The target is a DUF2442 domain-containing protein from Bacteroidota.

Target sequence: MKNIIPYLKSATALPGYNLLVEFEDGIKGMIDLSAWKGKGVFQYWNDENNFKHFTITSDKKIEWNEDIDMDPDAFYLKLIGKTFEEYAGNKQLLRYSD

Starting nanobody binder, numbered sequentially like the target: QVQLQESGGGLVQAGGSLRLSCAASGSTSGILFMGWYRQAPGKEREFVATISLRGRTGYADSVKGRFTISRDNAKNTVYLQMNSLKPEDTAVYYCAVGEGFILRSVEAADYWGQGTQVTVSS

All structures and binding effects here are computed predictions, and none has been tested by experiment.

Problem. What does I102S in the binder's CDR3 do to the starting design?

Solution. Predicted affinity is about the same. I102 rests against target W36 and F42, whereas serine hydrogen-bonds to target D69 and touches M70. The polar gain may offset the lost hydrophobic contact. The start remains the working design.

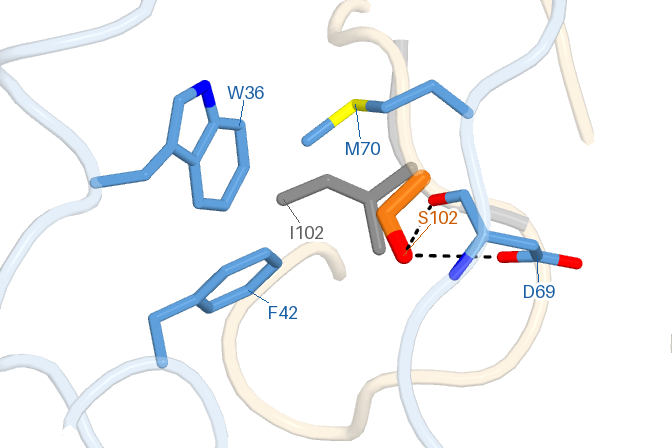
I102S near target W36, F42, D69 and M70, with the old side chain gray, the new orange and target residues blue. Each close-up shows one of several predicted models, with close polar atoms joined by dashes; some don't hold up in repeat predictions, and the text doesn't count them.

Problem. How do L32Y in CDR1 and L103K in CDR3 fare together?

Solution. The pair scores below the working design. Tyrosine keeps leucine's contact with target A74. L103 lies against target K61, D69, M70 and D71, with a backbone hydrogen bond to D69. Lysine loses all this and puts positive charge near K61, a plausible but unisolated cause.

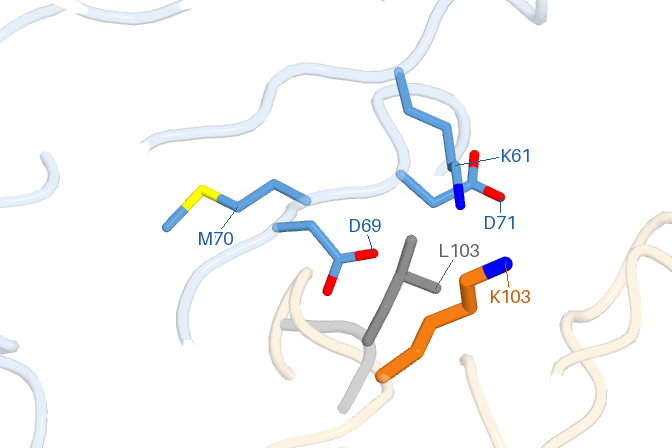
L103K beside target K61, D69, M70 and D71.

Problem. What happens with S29Y in CDR1 plus S105H in CDR3?

Solution. The score is essentially unchanged, and neither is kept. S29 grazes target T83 and E85, while tyrosine leans on E85. Histidine keeps serine's contact with target V41, reaches F42 and hydrogen-bonds to the D67 backbone. More contact need not mean higher predicted affinity.

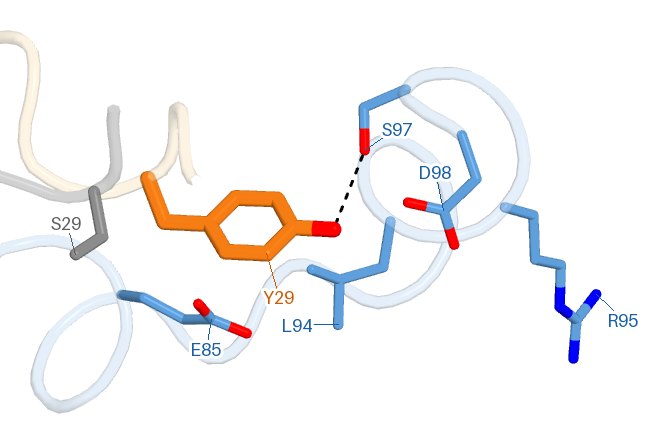
S29Y with target E85, L94, R95, S97 and D98.

Problem. What is the effect of L53V in CDR2?

Solution. Predicted affinity holds level. Both side chains touch target F84, so a smaller hydrophobic group seems sufficient. The working design keeps leucine.

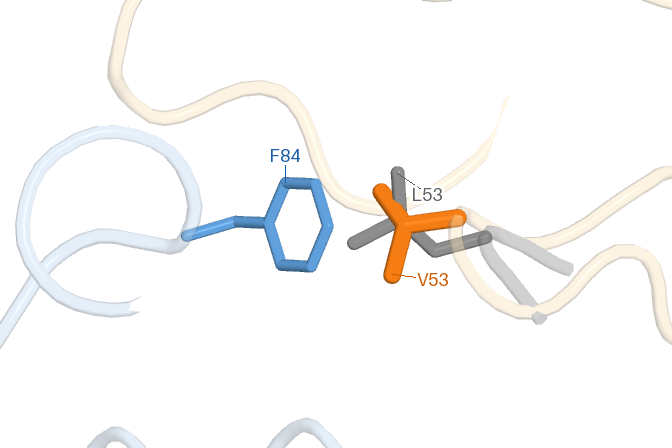
L53V beside target F84.

Problem. How does the binder respond to G30N and F33L in CDR1, with L53I?

Solution. Predicted affinity is higher, and this becomes the working design. N30 brushes target T83, where glycine had no steady contact. Binder position 33 has no lasting contact before or after, and I53 stays on target F84. Elsewhere, binder L32 reaches target L77, and binder E107 reaches W36. No single change can take the credit.

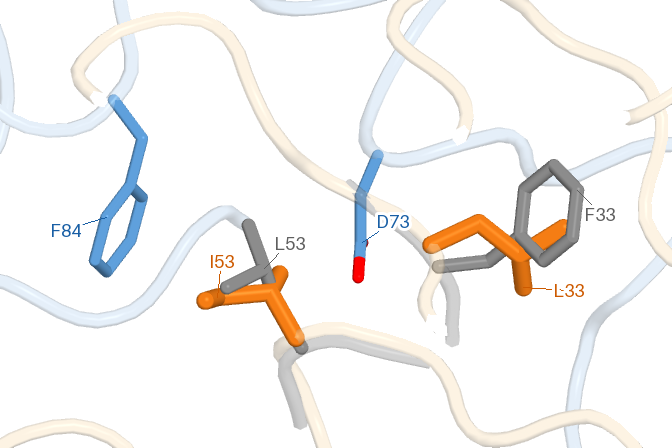
L53I and F33L with target D73 and F84.

Problem. What follows from combining L32Y with L103F and R104G in CDR3?

Solution. This trial scores far below the working design. Y32 preserves the contacts with target A74 and L77. F103 holds target K61 and D69 but loses M70 and D71, and glycine removes R104's salt bridge to D69. Both CDR3 losses could contribute.

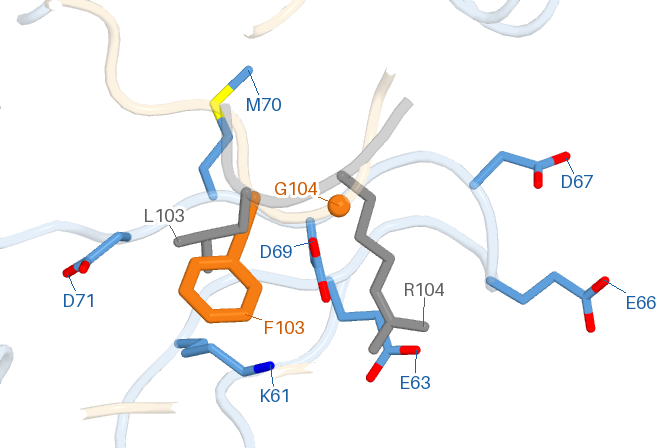
L103F and R104G near target K61 and D69 to D71.

Problem. How do L103K and R104K perform as a pair?

Solution. Predicted affinity is lower. K103 still touches target D69, but gives up leucine's contacts with M70 and D71 and brings like charge near K61. The salt bridge from position 104 moves from target D69 to D67, apparently without making up the difference.

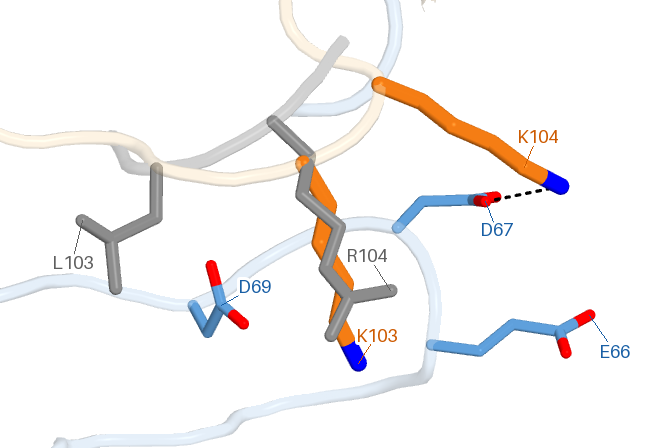
L103K and R104K near target E66, D67 and D69, with the old binder laid onto the new pose.

Problem. What comes of L32V together with F101L in CDR3?

Solution. Predicted affinity is much lower. Valine only skims target A74 and L77, where L32 sat firmly. F101 nestles among target I31, L33, M70, A74, F75 and K78, with a backbone hydrogen bond to D71. Leucine keeps M70, F75 and that bond, and adds W36. Looser packing at either position may be responsible.

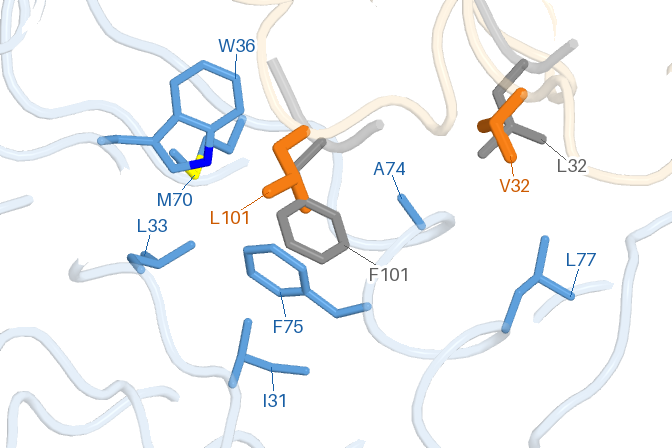
F101L and L32V with target W36, M70, A74, F75 and L77.

Problem. What does F101Y do alone?

Solution. It scores below the working design. Tyrosine retains most of phenylalanine's contacts and hydrogen-bonds to target W36, but loses I31 and K78. The bond may not repay the cost of placing a hydroxyl in this largely hydrophobic pocket.

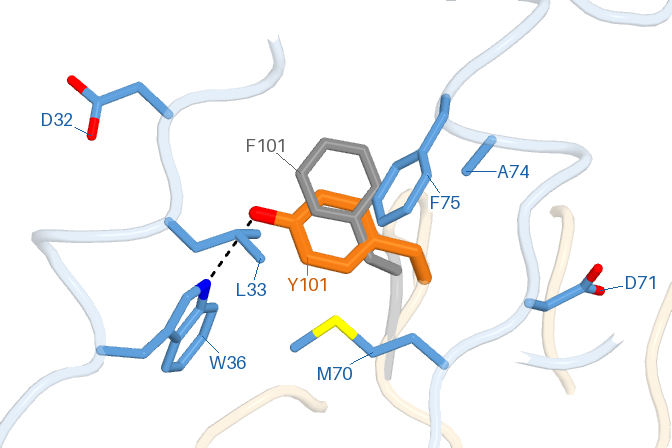
F101Y among target L33, W36, M70, A74 and F75.

Problem. How does S29R affect the design?

Solution. Predicted affinity falls. Arginine touches target E85, as serine does in the working design, but forms no salt bridge despite the opposite charges. Binder F101 also loses target I31 and K78, though the link to this change is unclear.

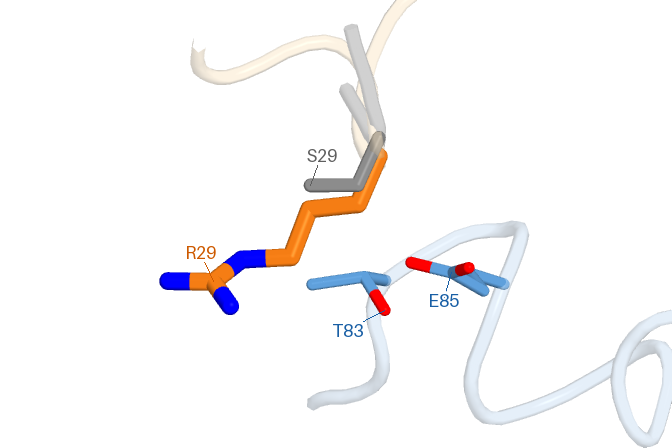
S29R near target T83 and E85.

Problem. Where does L103Y leave the binder?

Solution. It scores below the working design. Tyrosine keeps leucine's contacts with target K61, D69 and M70 and the backbone bond to D69, but loses D71. A rigid ring may fit this surface less well.

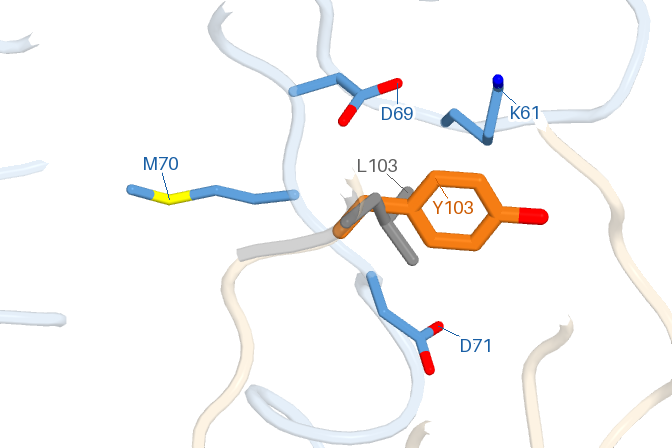
L103Y beside target K61, D69, M70 and D71.

Problem. What is the result of S29K?

Solution. Predicted affinity is lower. Lysine takes over serine's contact with target E85 without forming a salt bridge, and binder F101 again loses target I31 and K78. A nearby acid evidently does not guarantee a benefit from positive charge.

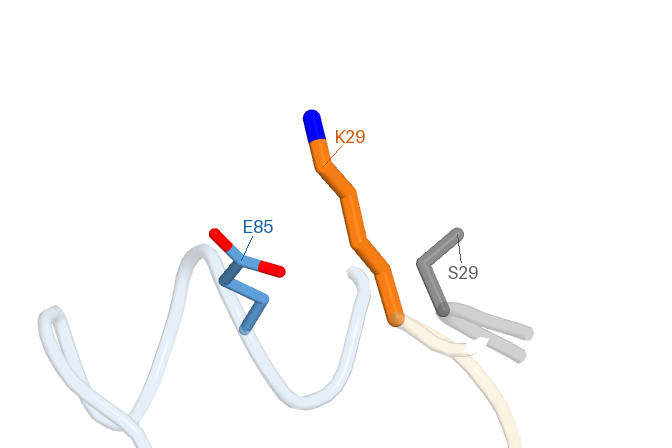
S29K beside target E85.

Problem. What happens when N30G and L33F restore two starting residues, alongside L103G?

Solution. The combination scores below the working design. G30 loses the light touch on target T83, while binder F33 gains contact with target D71. G103 keeps the backbone bond to D69 but none of leucine's packing. That loss may matter, though the reversions could too.

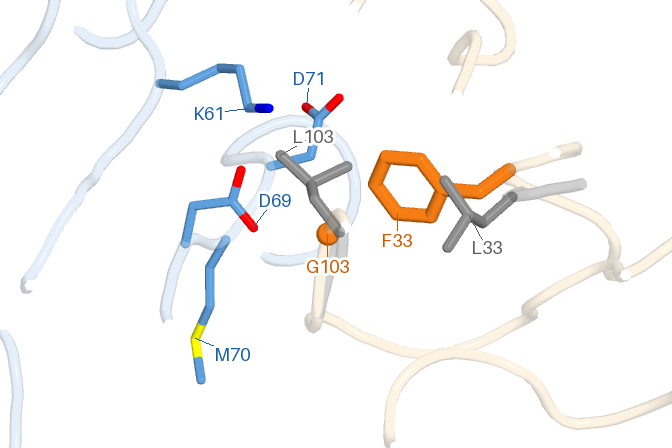
L103G and L33F with target K61, D69, M70 and D71.

Problem. How does the design fare with N30L?

Solution. Predicted affinity drops sharply. Asparagine only grazes target T83, and leucine has no steady partner. Binder F101 and L103 shed some contacts, but these hardly explain so large a fall. An effect on CDR1's shape is possible.

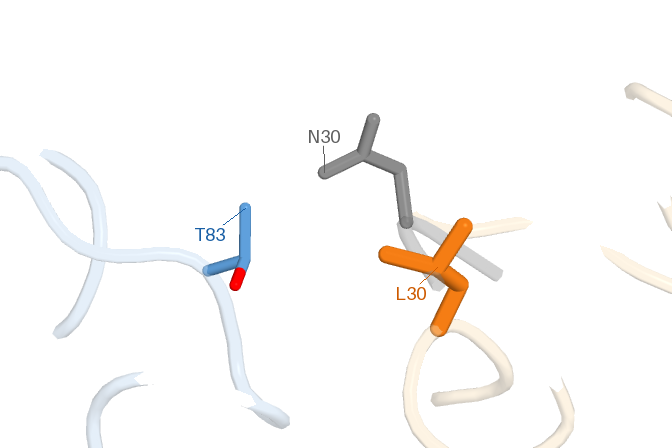
N30L near target T83.

Problem. What does R104W do?

Solution. This trial scores below the working design. Tryptophan still rests on target D69 but cannot form arginine's salt bridge. That bridge seems worth more than relief from the like charge of target K61.

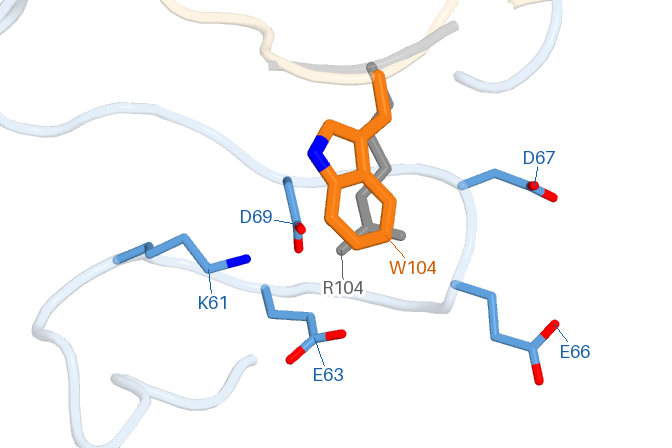
R104W near target K61, E66, D67 and D69.

Problem. What is the outcome of F101Y combined with I102R?

Solution. Predicted affinity is lower. Y101 keeps phenylalanine's contacts except target K78. R102 lies against target W36 and F42, as isoleucine does, and gains no salt bridge. Since F101Y alone also lowers the score, arginine's own effect is uncertain.

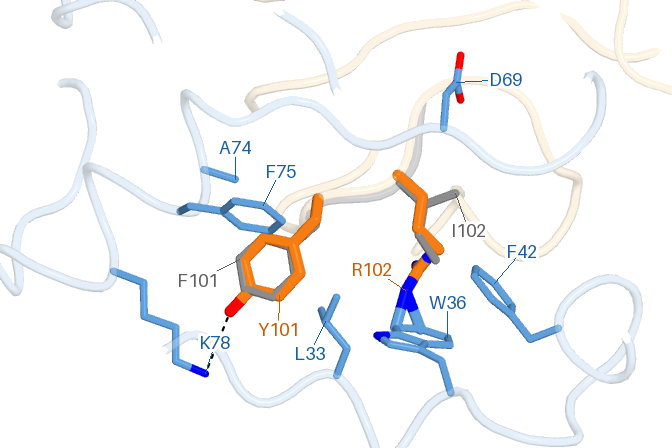
F101Y and I102R with target W36, F42, A74, F75 and K78.

Problem. How does I102S fare in the present working design?

Solution. It scores above it and is carried forward. Serine gives up target F42, but keeps W36, touches M70 and hydrogen-bonds to the D69 backbone. Binder L103 meanwhile loses its own backbone bond to D69 and its contact with K61. The same change was neutral in the starting design, so its value seems to depend on the rest of the binder.

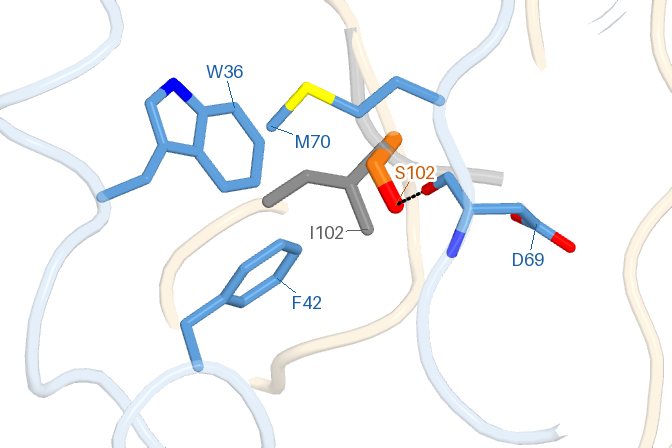
I102S with target W36, F42, D69 and M70.

Problem. What do R54S in CDR2 and F101P do together?

Solution. Predicted affinity rises, and both join the working design. R54 contacts target I5 and Y7 and forms a salt bridge with D73, while serine hydrogen-bonds to N3 and D73. Proline loses target I31 and L33 but retains W36, M70, A74, F75 and the backbone bond to D71. Binder R56 gains contact with target K60 and P72. Proline may stiffen CDR3 usefully, but neither change is tested alone.

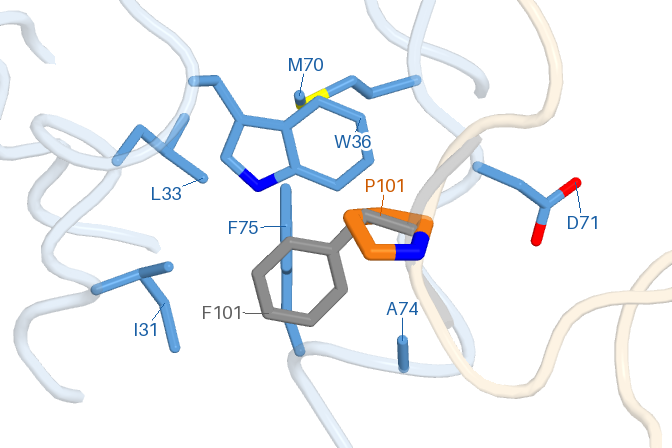
F101P among target W36, M70, D71, A74 and F75.

Problem. What is the effect of A108V in CDR3?

Solution. It scores above the working design and is kept. Alanine touches only target W36, while valine also reaches K39 and F42, and binder S102 now meets F42 too. The branched side chain probably covers this aromatic patch more fully.

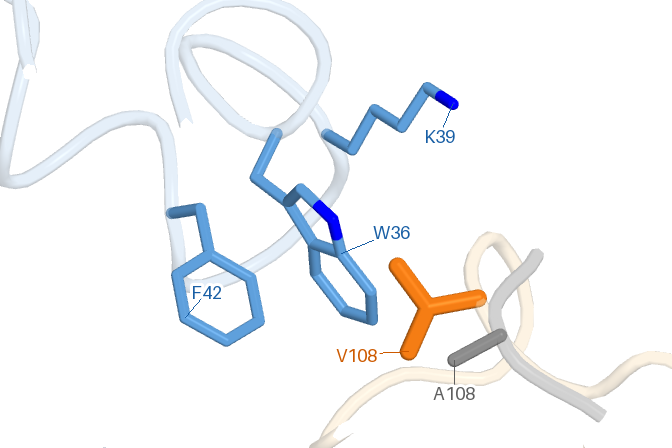
A108V against target W36, K39 and F42.

The best design carries G30N, F33L, L53I, R54S, F101P, I102S and A108V. It scores far above the start, and its interface is predicted with confidence.

Final sequence: QVQLQESGGGLVQAGGSLRLSCAASGSTSNILLMGWYRQAPGKEREFVATISISGRTGYADSVKGRFTISRDNAKNTVYLQMNSLKPEDTAVYYCAVGEGPSLRSVEVADYWGQGTQVTVSS

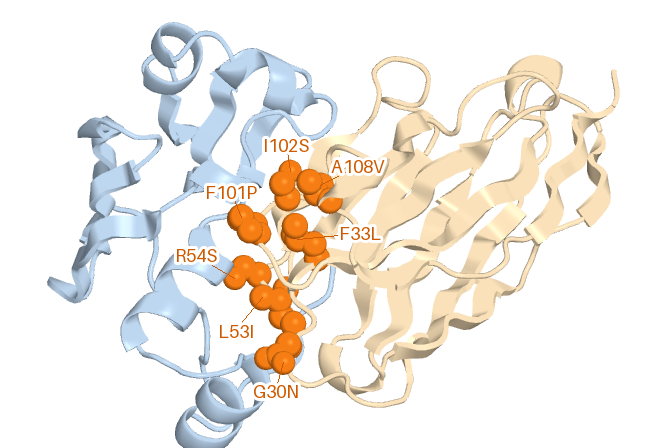
The final complex, with the target pale blue, the binder pale orange and changed side chains as orange spheres.

The predictions favor nonpolar side chains on the target's hydrophobic patches. Binder P101 sits against target W36, M70, A74 and F75, and V108 against W36, K39 and F42. Binder L32 covers target A74 and L77, and I53 meets F84.

They also favor polar partners for the target's acidic stretch from D69 to D73. Binder R104 forms a salt bridge with D69, and R56 with D71 and D73, although position 56 was never varied. Binder serines 52, 54 and 102 hydrogen-bond to D71, D73 and the D69 backbone, respectively, and the backbone of 101 bonds to D71.

The predictions argue against arginine or lysine at binder position 29, leucine at 30, tyrosine at 101 and tryptophan at 104. Every trial replacing L103 also scores lower, though only tyrosine is tested alone and L103's contacts do not persist in the final model.